Interviewer: The target is the iron donor protein CyaY from Acidobacteriota: MDEQDFKKRADEALGTLRRLLMSAADDYGFDVDFNSGALGIEFEEPPAKFVISPNTPVRQIWVSAHARSYKLDWDVVENSFVHTESGKTLKDLIEDAIGKQVKEDVNL

The starting minibinder has 81 residues: SKEEYIEKLAEAIMELVDLAEKKGRPFTLSINGEKVEMILVFKEKDGSFEAVIFTEDDKAYVITFPKKDKDKVIELLKELL

Backbone model:
């Protein structure tokens, strides 16, 4: 996938995820920080921050959560960014990360 | 050397801090074939800065430091690397 196509799909994916997170923030007790192409999810108790950022030179979305990094590739079959090793979509990964933090099932 | 690598990373982080402050948005540096693979820097609400450091072996770390404190950044990087 070329750089322009990646940027478009990454912007769409982050924009969709941001809207889902904003709608769920009060229900699960986190804050959403979005600033020009990077998403932050902040927790106070216990303190934690998850970050979702595009890495354009390698055409991937990179996620930092629970001291781990996840690199997601565009999957034409799933029509979404997918963490190939687990098969999880970006949404699935973030649901799991938040769920581990707040100790409940999360559905965005 | 390891000291030279850490010094170069700290300099890069300080450049990203300057950009993030001046432009009011996060900045990233993508690095191929090194222990640190990507650095994302953004400003926090209290005026401090945060760097998210993606390293090899699927790890990521967050360091927080005050503006213009390169020595603190070097100290934190030495603990990580």

Where does it sit?

Designer: Against the target's sheet, across K49, V51, N55 and W62, with a binder strand making backbone hydrogen bonds to target A67 and S69. All structures and binding outcomes here are computed predictions, not measurements.

Interviewer: What do the binder substitutions F42->Y and F54->V do?

Designer: F42 rests on target K49 and V51, and F54 on target W62, V63, S64 and S69. The design ranks far worse than the start. No reliable pose emerges; valine may be too small to cover F54's patch.

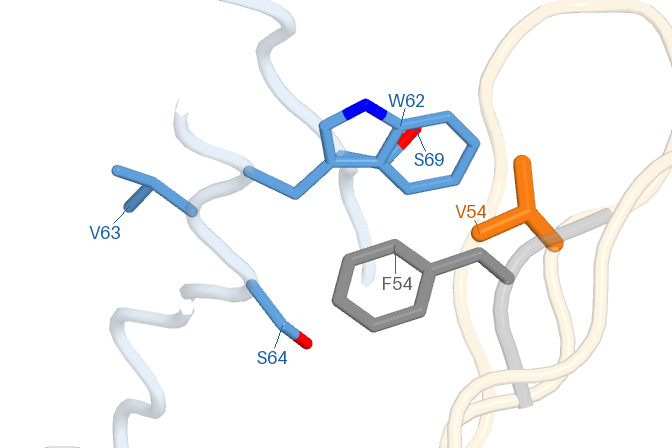
F54->V near target W62, V63, S64 and S69, with the old side chain gray, the new orange and target residues blue. Here and below, any dashes link polar atoms that lie close in one sampled model; the text goes by what most predictions agree on, which may be fewer bonds.

Interviewer: And F42->E with A60->D?

Designer: F42 touches target K49 and V51; A60 lies against target S64 and S69 and pairs with A67's backbone. This ranks worse than the start. Its placement is uncertain, and burying carboxylates could be costly.

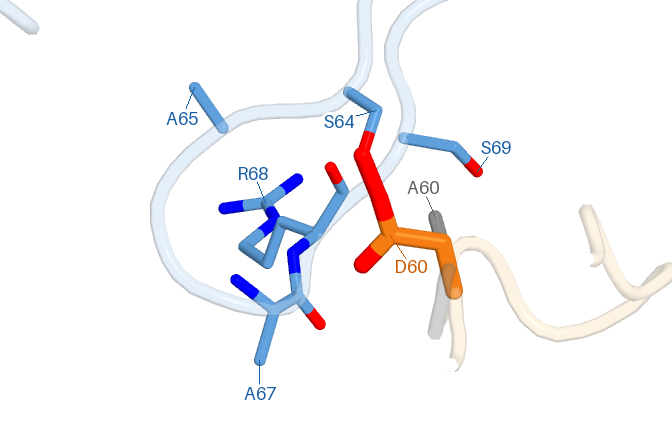
A60->D near target S64, A67 and S69.

Interviewer: What about M38->L and L40->F?

Designer: M38 contacts target N55 and W62, while L40 grazes target A38, V51 and S53. Predicted binding is weaker than at the start. With no dependable pose, contacts cannot explain why.

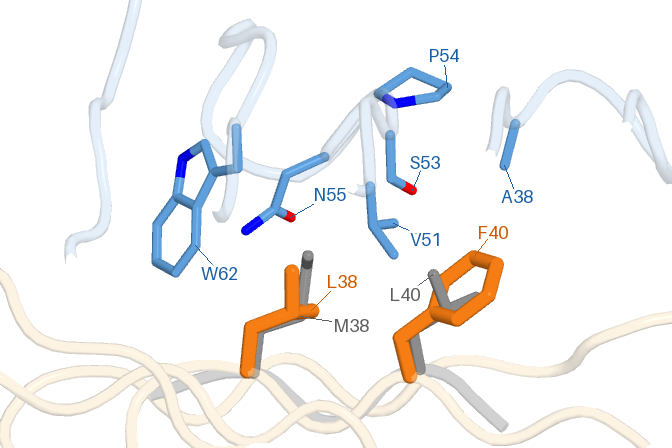
M38->L and L40->F near target V51, S53, N55 and W62.

Interviewer: And S30->N with A60->G?

Designer: S30 hydrogen-bonds to target N55 and touches P57; A60 meets target S64, A67 and S69. This ranks far better and becomes the best design so far. N30 keeps the N55 bond, while G60 keeps the A67 pairing and adds a backbone bond to S64. Binder Y61 now touches target A67. Removing the methyl may let the strands settle closer, though neither substitution is isolated.

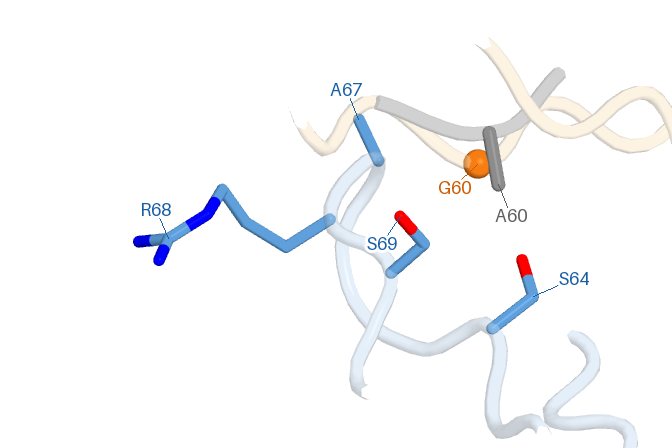
A60->G near target S64, A67 and S69.

Interviewer: From there, E50->L and D58->S?

Designer: E50 forms a salt bridge with target K49; D58 pairs with target S69's backbone, near target E85. The result is inferior by the score. S58 keeps the pairing, but L50 only rests against K49, and binder N30 loses its hydrogen bond. These losses may outweigh any relief of charge repulsion.

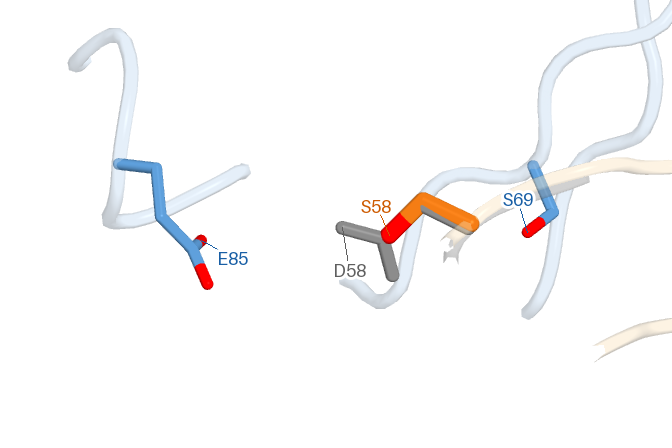
D58->S near target S69 and E85.

Interviewer: How about E37->S and V52->L?

Designer: E37 lies on target W62 and bridges to K71; V52 touches target V51. The design is predicted to bind far more weakly. Its pose is unresolved, but a lost charge pair or crowding by leucine could contribute.

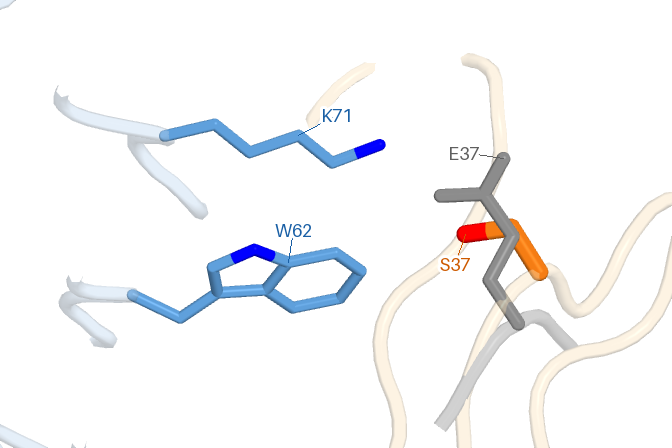
E37->S near target W62 and K71.

Interviewer: And F54->I with K59->W?

Designer: F54 covers the target's W62 patch, and K59's backbone bonds to target S69. This ranks far worse. W59 adds contact with target A67 and R68, but I54 misses target V63 and S64, suggesting that the ring's reach matters.

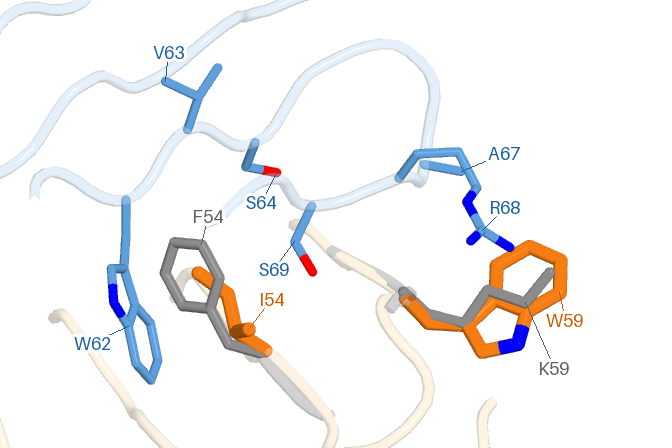
F54->I and K59->W near target W62, V63, S64, R68 and S69.

Interviewer: What of E50->Q and F54->W?

Designer: E50 bridges to target K49, and F54 spans that same patch. Predicted binding is worse. W54 keeps the coverage and bonds to target V63's backbone, but Q50 trades the salt bridge for a hydrogen bond, and binder K59 loses its bond to target S69. Either lost charge or added bulk could be responsible.

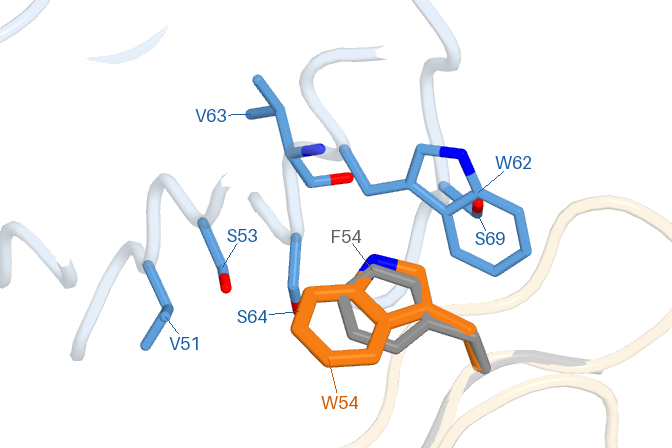
F54->W near target W62, V63, S64 and S69.

Interviewer: And K59->E with E79->K?

Designer: K59 has that backbone bond to target S69; E79, in a helix, makes no lasting target contact. The design ranks better, so both carry forward. E59 keeps the bond, and binder D58 gains a backbone bond to target R68. A negative charge may suit that arginine's surroundings.

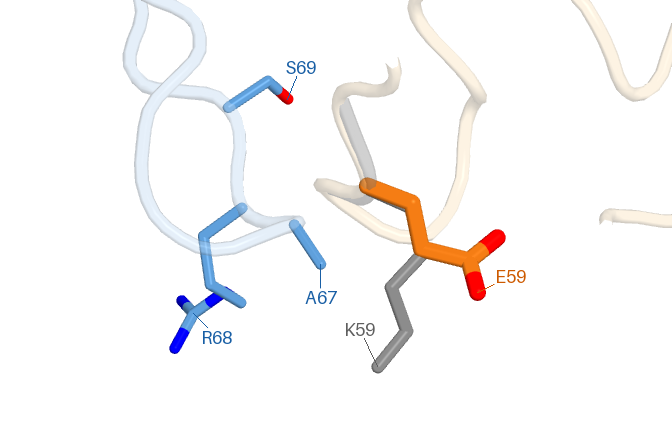
K59->E near target A67, R68 and S69.

Interviewer: What happens with L40->G and G60->A?

Designer: L40 brushes target V51 and S53; G60 bonds to target S64 and A67. This ranks far worse than the best design so far. There is no trustworthy pose. Glycine at 40 may loosen its strand, while the restored methyl may crowd the pairing.

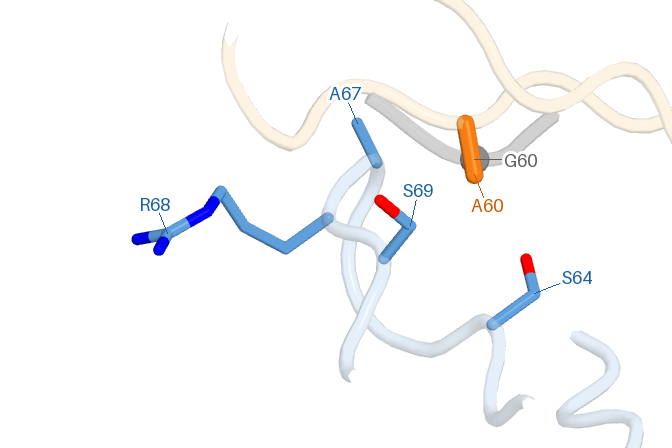
G60->A near target S64, A67 and S69.

Interviewer: And E37->K with F42->Y?

Designer: E37 meets target W62 and K71, and F42 touches target K49. The pair is far inferior by the score. Placement is uncertain, though lysine facing K71 would plausibly turn attraction into repulsion.

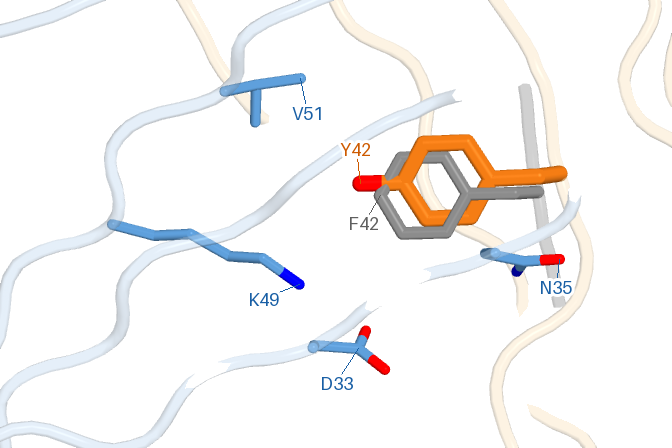
F42->Y near target K49 and V51.

Interviewer: How do L40->V and F54->L fare?

Designer: L40 skims target V51 and S53, while F54 covers the target's W62 patch. Much weaker binding is predicted. No pose is reliable, but leucine may be a poor replacement for the flat ring.

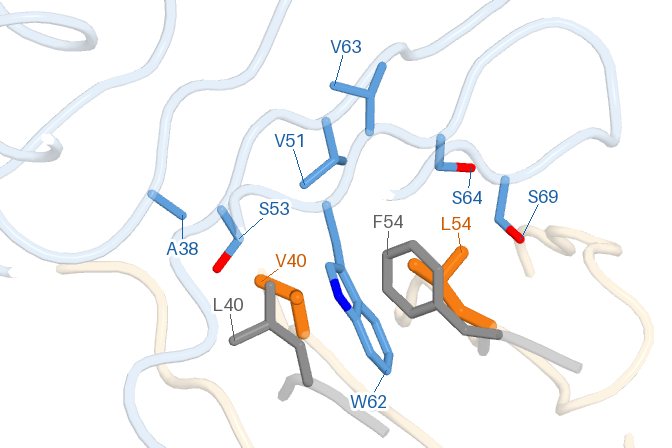
F54->L and L40->V near target V51, S53, W62 and S64.

Interviewer: And F42->M with E44->K?

Designer: F42 touches target K49; E44 bridges to that lysine but sits near target D33. This is superior by the score and becomes the best design so far. M42 contacts target V51, K44 bridges to target E42 despite lying near K49, and binder V62 now touches K49. The flexible side chain, the new charge pair or both may help.

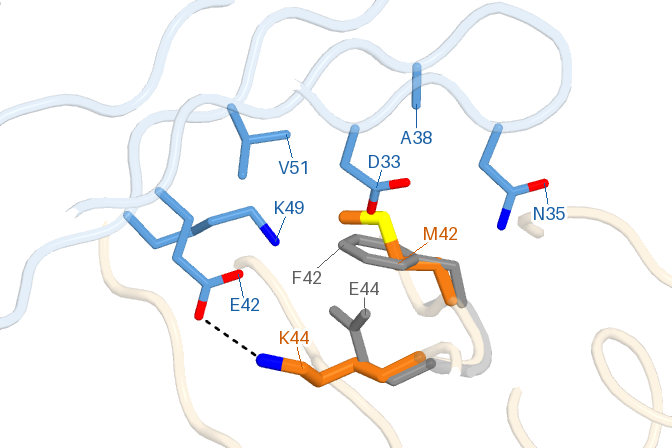
E44->K and F42->M near target D33, E42, K49 and V51.

Interviewer: What about L40->N and G60->S?

Designer: L40 grazes target A38, V51 and S53; G60 bonds to target S64 and A67. The design ranks worse. S60 hydrogen-bonds to target S64 and R68, yet binder E59 loses its bond to target S69, and binder Y61 leaves A67. Serine may displace its neighbours, while N40, just brushing S53, gives up hydrophobic surface.

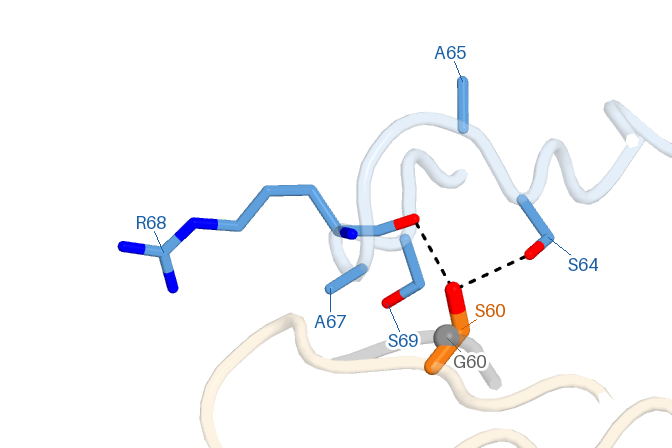
G60->S near target S64, A67, R68 and S69.

Interviewer: And E11->D with K79->E?

Designer: Both are helix positions without steady target contact. The ranking is essentially unchanged, and neither is kept. The new residues also stay clear of the target. Since this reverses E79->K, the earlier gain probably comes from K59->E.

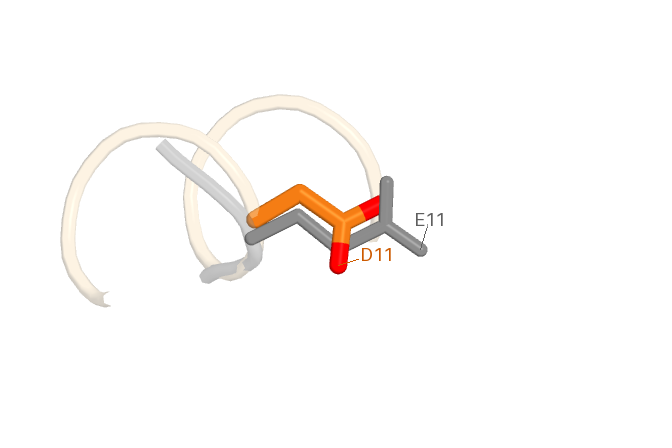
E11->D, with no target residue close enough to draw.

Interviewer: What about F27->M and M38->R?

Designer: F27 has no persistent target contact, and M38 rests on target W62. The design ranks about level and is not carried forward. R38 keeps W62, touches target N55 and bonds to target S53 and P54, but binder F54 loses target V63. Gains and losses may cancel.

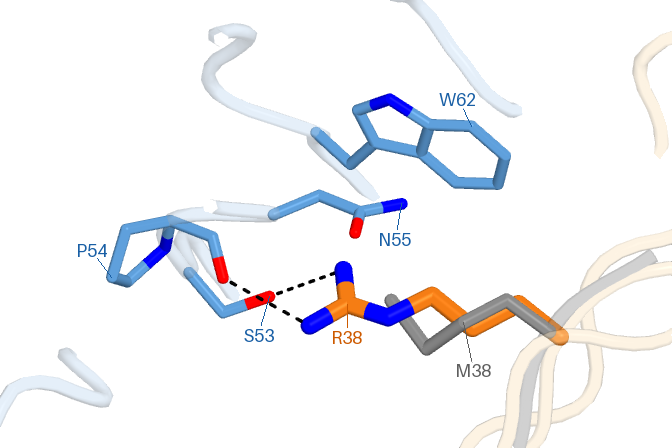
M38->R near target S53, P54, N55 and W62.

Interviewer: Which design is best overall?

Designer: The one carrying S30->N, F42->M, E44->K, K59->E, A60->G and E79->K, which ranks far better than the start and has a confidently predicted interface: SKEEYIEKLAEAIMELVDLAEKKGRPFTLNINGEKVEMILVMKKKDGSFEAVIFTEDDEGYVITFPKKDKDKVIELLKKLL

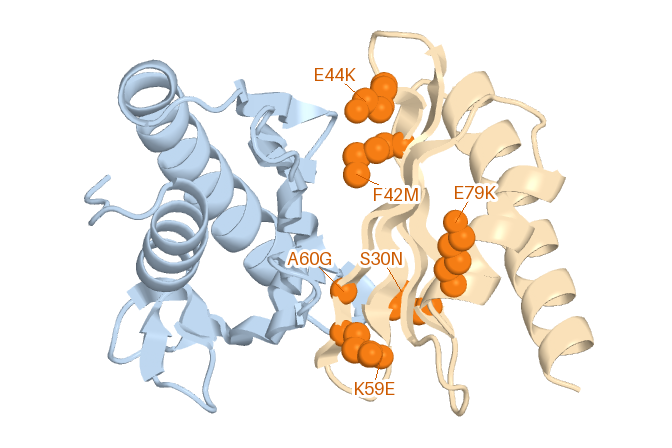
The final complex, with the target pale blue, the binder pale orange and side chains that differ from the start as orange spheres.

Interviewer: So what does this target want from a binder?

Designer: The predictions favor backbone bonding from binder positions 58 to 60 to target S64 and A67 through S69, with glycine at 60 and glutamate at 59. They favor phenylalanine at 54 over the target's W62 patch, hydrophobic M42 and V52 against target V51, and polar N30 by target N55. Around these, binder E37, E50 and K44 pair with target K71, K49 and E42 respectively.

They disfavor replacing F54 or L40, adding a side chain at 60, and removing the acids at 37 or 50, although paired substitutions leave individual blame uncertain. Extra hydrogen bonds bring no predicted gain in the designs where they accompany W54, S60 or R38, each of which loses contact nearby.